# Minibinder variants against Arabidopsis PAP11

The starting design was a helical, 120-residue minibinder that lay against probable plastid-lipid-associated protein 11 (PAP11), a chloroplast protein of Arabidopsis thaliana. All structures and binding effects here were model predictions, and experiments might show something different.

Target sequence: CSIFANPAQRAKRKLLELISEEDRGLRTQKDPKKRDEIVNAIESMTVIGRSSITTDDSLSATWRLLWTTEKEQLFIIEKAGLFGTTAGDVLQVIDVNKRILNNVITFPPDGVFFVRSDIDIASPQRVNFRFNSAVLRGKNWELPLPPFGKGWFENVYMDGEIRVAKDIRGDYLIVDRAPYNWTESFV

Starting binder: SPEEKLEEALEKLLEELWRLAEALEKETDPLEKAKALLRIAKALARIAVYEDRAGNYQEALALYFAAIWALFTALFELELALEQETDPSRREQLERLIKELEDKIAEYMERAIQLEEKLN

Predicted starting complex, target first:
């Protein structure tokens, strides 16, 4: 019963409810009060998740975007209509053993923007990354793009369903485990 | 020959793009990033038009999408610049430039779609 859920489950439920109608963060950009509420709920998750190891093998997954404050990602999602399409699932595909991270924005039916990064585990909760290649791909064409960027993110909470992260720029990311695996050969 | 001149211009453009990409990585000011990206997009678009007119549709398509991506990236940087701008007159100028870039993206997208159809 939900009234007997432990404090961690109540905090998680509140966070997921707060982000549920935020259009992955597009609505939040225009509502500083809502942003503050979500950030406060993230801090509750940070407390719950402190001292946990969030960089073990269970980090390896296809992660699907639920909510973010990252402006570049949100801009791409918001402006996909300029390309006659909409942004589909937005993914982080992580393989800790292979030390790779793929950031993916899908544009159904055939489009994808894909950035490959090298990663290394810096601490029990922190991952360093460096972009090494980027591709914009459509049905019958592919365009290599210059990769930019490096940084880190910290998974401040992770369980079997979701992951909550903060990054070097002060941005937040909330993702869930997709019910599928994404590979770069699917386009 | 005209073909040799075009190949030489493309090679020089590719070298210039790599240099600009490195410079862009180091730039932190959104307006300066947008200016650099706009220069890249204009150069790419000029070559795309030449390839298009020459019937080299695969090359033109790739160049149009590269130009479109540079314009889209410039648009993002202009939106960041607009967020920082408080002067109403300067805000209006940025908004007009943003609209002009959106219109240019739409124009190039229309041509890119046409070229994609020809190659299928």
């Amino acid at each position: 019963c939900s009234i007997f859920a432990n404090p961690a489950q109540r905090a998680k439920r509140k966070l997921l409810e707060l982000i549920s109608e935020e259009d992955r963060g597009l609505r939040t950009q225009k509502d500083p009060k809502k942003r503050d509420e979500i950030v406060n709920a993230i801090e509750s998750m940070t407390v719950i998740g402190r001292s946990s190891i969030t960089t073990d093998d269970s980090l390896s997954a296809t992660w699907r975007l639920l909510w973010t404050t990252e402006k570049e990602q949100l801009f791409i999602i918001e402006k996909a209509g300029l390309f006659g399409t909409t942004a589909g699932d937005v993914l982080q595909v992580i393989d800790v053993n292979k030390r790779i991270l793929n950031n993916v924005i899908t544009f159904p039916p055939d489009g994808v923007f894909f950035v490959r990064s090298d990663i290394d585990i810096a601490s029990p909760q922190r991952v360093n990354f460096r972009f090494n290649s980027a591709v914009l791909r459509g049905k019958n064409w592919e365009l290599p793009l210059p990769p930019f960027g490096k940084g880190w993110f910290e998974n401040v909470y992770m369980d079997g369903e979701i992951r909550v992260a903060k990054d070097i720029r002060g941005d937040y990311l909330i993702v869930d485990r997709a019910p599928y695996n994404w590979t770069e050969s699917f386009v | 020959s005209p073909e040799e001149k075009l190949e030489e211009a493309l090679e020089k453009l590719l070298e210039e793009l790599w240099r600009l990409a490195e410079a862009l990585e180091k730039e932190t000011d959104p307006l300066e990033k947008a200016k650099a990206l706009l220069r890249i997009a204009k150069a790419l678009a000029r070559i795309a038009v030449y390839e298009d007119r020459a019937g080299n549709y695969q090359e033109a398509l790739a160049l149009y999408f590269a130009a479109i991506w540079a314009l889209f990236t410039a648009l993002f940087e202009l939106e960041l610049a607009l967020e920082q701008e408080t002067d109403p007159s300067r805000r209006e100028q940025l908004e007009r430039l943003i609209k002009e870039l959106e219109d240019k993206i739409a124009e190039y997208m229309e041509r890119a779609i046409q070229l994609e159809e020809k190659l299928n």

Binder helix 3 spanned two largely hydrophobic patches. Its Phe72 and Phe76 rested on the helical patch around target Phe75, while its Phe65 and Trp69 met the strand-and-loop patch that included target Trp141 and Leu145. Binder helix 1 reached target Pro146 and Phe148, and helix 4 covered target Leu82 and Phe83.

Each step mutated the baseline, meaning the best binder up to that point.

## Step 1: p.Ala21Tyr and p.Asn120Thr

Binder Ala21 touched target Pro146, and the binder's terminal Asn120 hydrogen-bonded to target Asn140. The prediction for this pair was slightly reduced binding, so the baseline stayed.

The binder sat differently, with Tyr21 lying along target Pro144 to Pro147 and hydrogen-bonding to the Pro144 backbone, while Thr120 made no lasting contact. The bulky ring may have forced the shift, but neither mutation was tested alone.

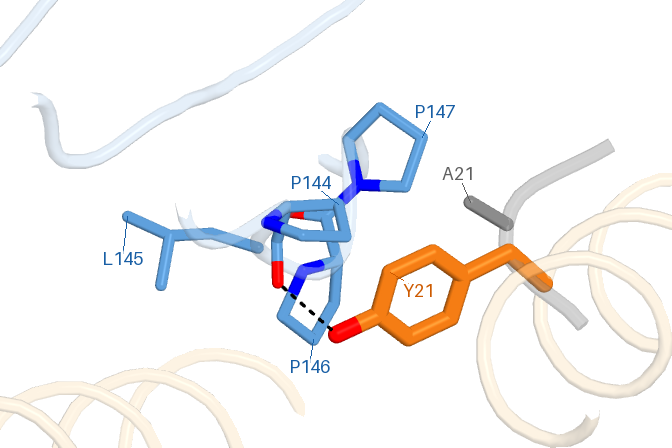
Close-up of p.Ala21Tyr by target Pro144 to Pro147, with the old binder overlaid on the new pose (old side chain gray, new orange, target blue). Only one of the repeated predictions is pictured each time, with dashes for its possible hydrogen bonds; the text counts only contacts that most of the models share.

## Step 2: p.Phe72Trp and p.Phe76Lys

Binder Phe72 nestled among target Phe75, Ile76, Lys79, Leu82 and Phe83, and binder Phe76 lay against target Lys71, Glu72 and Phe75. Against the baseline, predicted binding was weaker, and both mutations were dropped.

In an altered pose, Trp72 hydrogen-bonded to target Glu70, and Lys76 formed salt bridges with target Glu70 and Asp167. These polar contacts apparently failed to make up for leaving the hydrophobic patch.

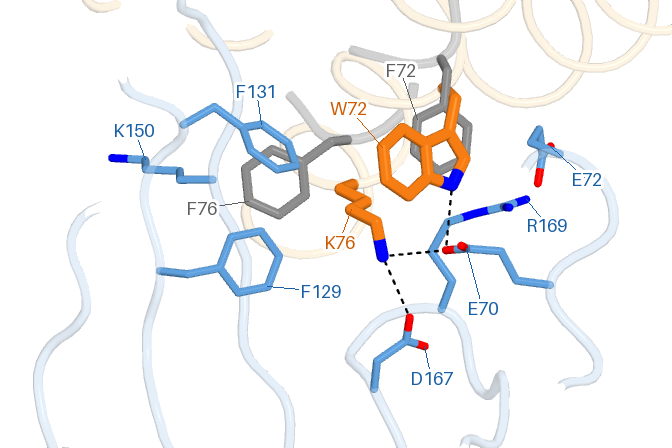
Mutations p.Phe72Trp and p.Phe76Lys near target Glu70, Glu72, Phe129, Phe131 and Asp167, with the old binder overlaid on the new pose.

## Step 3: p.Asn120Met

This mutation replaced the amide that hydrogen-bonded to target Asn140. The binder bearing it was predicted to perform like the baseline, which was retained.

Met120 found no stable partner, suggesting that the terminal hydrogen bond was worth little, as is common where water competes for polar groups.

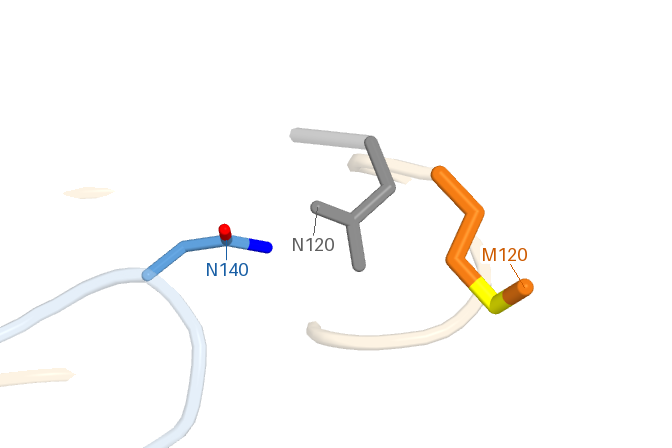
Mutation p.Asn120Met with target Asn140.

## Step 4: p.Ile113Tyr and p.Asn120Ser

Binder Ile113 had no consistent target contact, while Asn120 bonded to target Asn140. Put simply, the pair made the modelled binder stick slightly more tightly, and it became the baseline.

Tyr113 hydrogen-bonded to the backbone of target Phe83, and Ser120 only grazed target Asn140. Tyrosine's longer reach and hydroxyl offered a plausible explanation, though the two mutations were not separated.

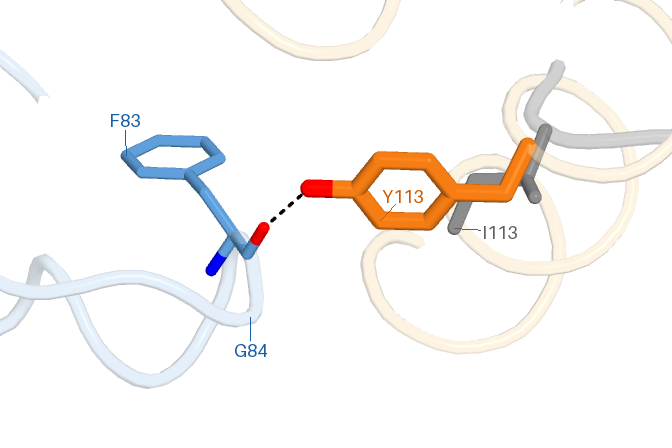
Mutation p.Ile113Tyr with target Phe83 and Gly84.

## Step 5: p.Ala66Leu

Binder Ala66, on helix 3, scarcely reached target Leu143. The predicted call for leucine was enhanced binding, and it was carried forward.

Leu66 packed against target Leu143, while binder Phe65 gained contact with target Leu136 and binder Ile105 with target Phe83. The larger nonpolar side chain probably filled space that alanine's methyl group had left empty.

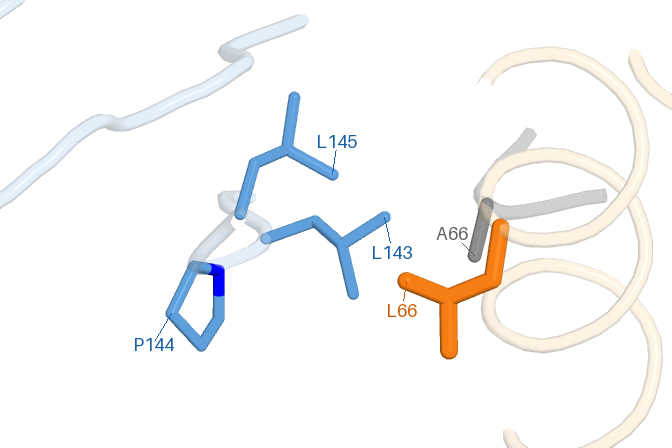
Mutation p.Ala66Leu beside target Leu143, Pro144 and Leu145.

## Step 6: p.Ala106Gln and p.Met109Leu

On binder helix 4, Ala106 brushed target Leu82 and Met109 rested on target Phe83. Compared with the baseline, computed binding was equivalent, and the pair was set aside.

Gln106 hydrogen-bonded to the backbone of target Leu82, and Leu109 still met target Phe83. Binder Phe72 and Ile105 lost their packing against target Leu82, so gains and losses may have cancelled.

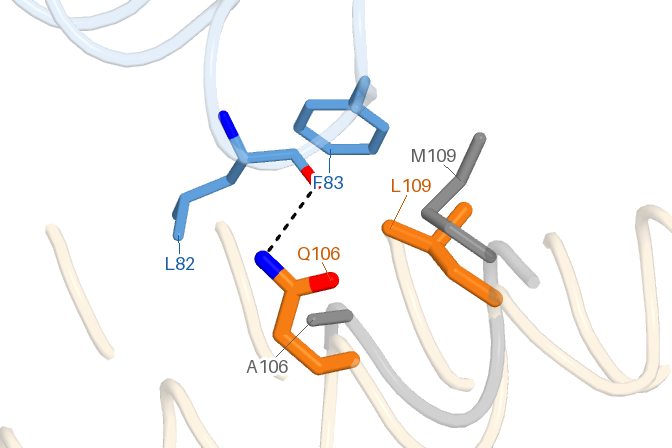
Mutations p.Ala106Gln and p.Met109Leu with target Leu82 and Phe83.

## Step 7: p.Trp18Ala and p.Glu79Leu

In the baseline, Trp18 on helix 1 covered target Pro144, Leu145 and Pro146, and Glu79 on helix 3 leaned on target Phe75. The binder bearing both mutations was predicted to underperform the baseline by a wide margin and was discarded.

It could not be placed reliably on the target. Aromatic rings pack well against proline, so losing tryptophan may have removed an anchor, but p.Glu79Leu could also have been responsible.

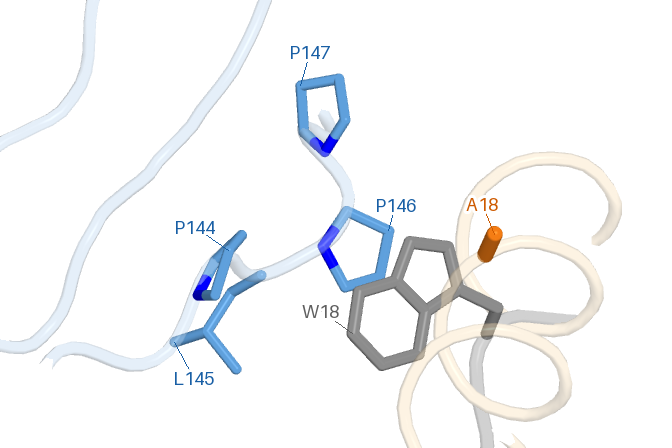
Mutation p.Trp18Ala with target Pro144 to Pro147.

## Step 8: p.Phe76Trp and p.Ala106Val

Binder Phe76 contacted target Lys71, Glu72 and Phe75, while Ala106 just reached target Leu82. In short, the variant was expected to stick much as before, and it was not adopted.

Trp76 kept the same partners, and Val106 settled against target Leu82. Position 76 seemed to tolerate a larger aromatic ring, with no evident benefit in this pairing.

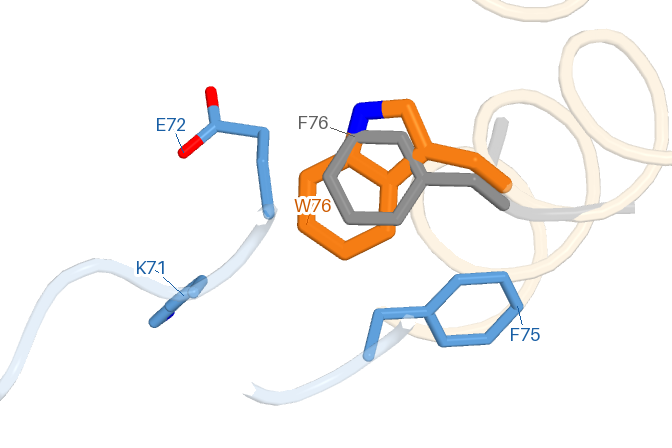
Mutation p.Phe76Trp beside target Lys71, Glu72 and Phe75.

## Step 9: p.Thr73Arg and p.Ala106Arg

Binder Thr73, on helix 3, lacked a regular target partner, and Ala106 lightly touched target Leu82. The prediction was slightly enhanced binding, and both arginines entered the baseline.

Arg73 formed a salt bridge with target Glu72 and lay against target Phe148, while Arg106 rested on target Leu82. Arginine's long side chain offers packing surface as well as charge, and that reach may have helped. This step alone could not divide the credit.

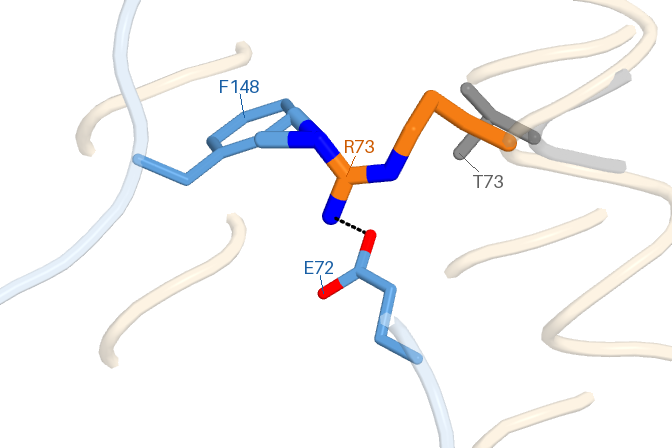
Mutation p.Thr73Arg with target Glu72 and Phe148.

## Step 10: p.Ala62Met

Binder Ala62, a helical turn from Leu66, made only glancing contact with target Leu143. Set against the baseline, methionine was predicted to be equivalent and was not kept.

Met62 reached target Trp141 and Leu143, but binder Arg73 lost its salt bridge to target Glu72. Either these changes offset each other or neither mattered much.

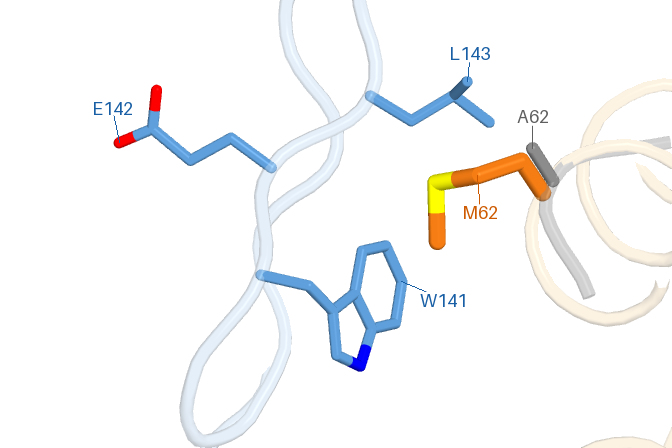
Mutation p.Ala62Met near target Trp141, Glu142 and Leu143.

## Step 11: p.Ala62Val

The same alanine, at the fringe of target Leu143, became valine. This binder performed like the baseline in the model, so alanine stayed.

Val62 still only skimmed target Leu143, its short branches presumably burying little extra surface.

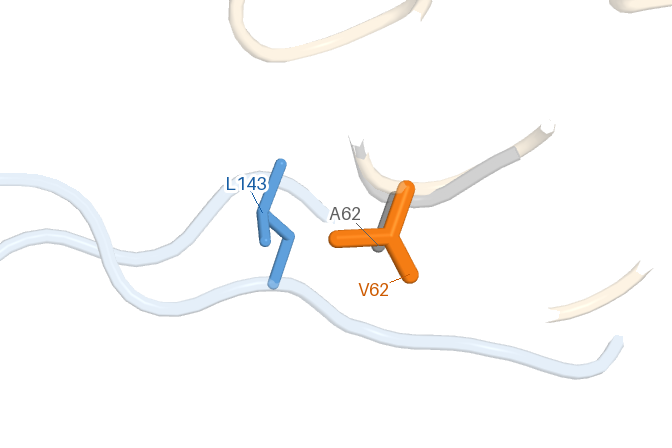
Mutation p.Ala62Val with target Leu143.

## Step 12: p.Arg106Ala

Binder Arg106, which lay against target Leu82, reverted to alanine. Put simply, the binder was predicted to stick about as tightly as before, and the baseline kept arginine.

Ala106 hardly touched target Leu82. Since trimming this side chain had no clear cost, the slight gain in step 9 probably came from binder Arg73.

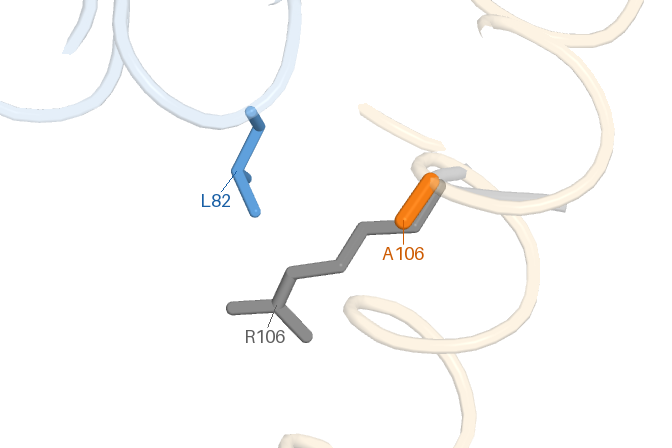
Mutation p.Arg106Ala beside target Leu82.

## Step 13: p.Phe76Lys

Binder Phe76, packed against target Lys71, Glu72 and Phe75, was now mutated alone. The computed call was reduced binding, and phenylalanine was retained.

Lys76 still touched target Phe75 and formed a salt bridge with target Glu72. However, it lost contact with target Lys71, whose salt bridge to binder Glu83 also disappeared. Given that tryptophan had been tolerated, this site likely favored a broad nonpolar ring over a flexible, charged chain.

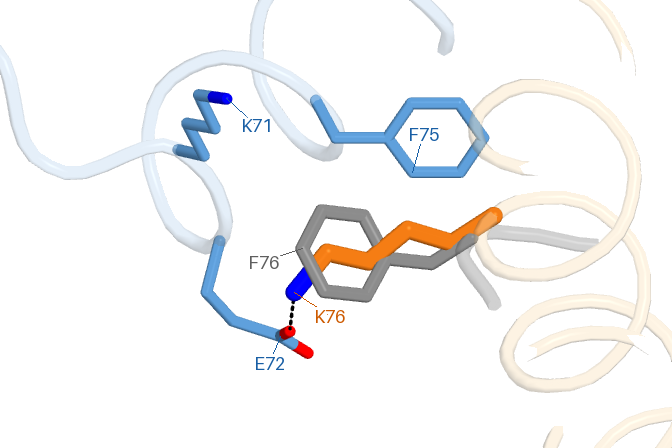
Mutation p.Phe76Lys with target Lys71, Glu72 and Phe75.

## Step 14: p.Ala62Leu

Leucine replaced binder Ala62, which only grazed target Leu143. Relative to the baseline, predicted binding was equivalent, and the mutation was left out.

Like methionine, Leu62 contacted target Trp141 and Leu143 while binder Arg73 lost its salt bridge. The added contacts did not explain the flat result; across the side chains tried, size seemed to matter little here.

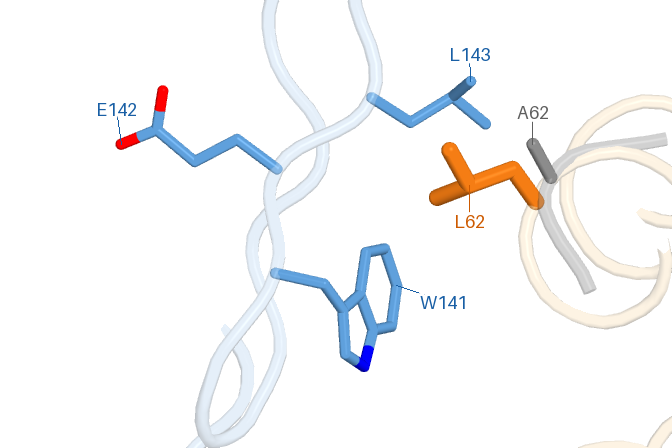
Mutation p.Ala62Leu near target Trp141, Glu142 and Leu143.

## The best design and what PAP11 favored

The step 9 design ranked highest, with far better predicted binding than the start and a confidently modelled interface. It carried p.Ala66Leu, p.Thr73Arg, p.Ala106Arg, p.Ile113Tyr and p.Asn120Ser.

Final binder: SPEEKLEEALEKLLEELWRLAEALEKETDPLEKAKALLRIAKALARIAVYEDRAGNYQEALALYFLAIWALFRALFELELALEQETDPSRREQLERLIKELEDKIREYMERAYQLEEKLS

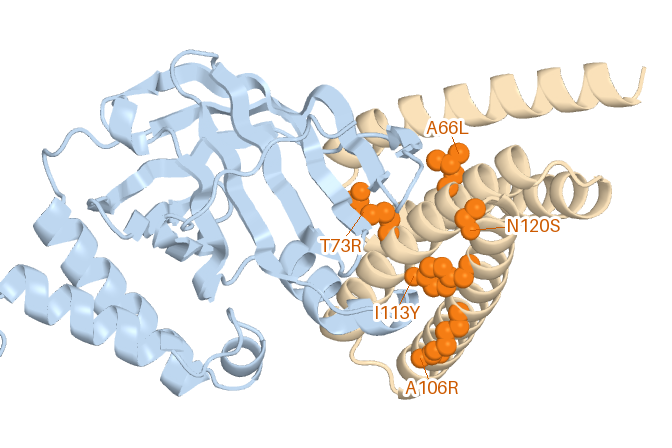
The final complex, with the target pale blue, the binder pale orange and side chains that differ from the start as orange spheres.

The predictions favored nonpolar coverage of both patches: aromatic rings at binder positions 72 and 76 around target Phe75, leucine at 66 against target Leu143, and binder Trp18, Phe65 and Trp69 over the target's strands and loops. They leaned more mildly toward long side chains with polar tips, namely binder Arg73 and possibly Tyr113. Binder positions 62, 106 and 120 appeared permissive.

The predictions argued against lysine at binder position 76, even with a new salt bridge, and most strongly against removing binder Trp18 and Glu79 together. Both variants that shifted the pose also ranked lower, so the favored approach was to fill gaps while preserving the existing aromatic packing.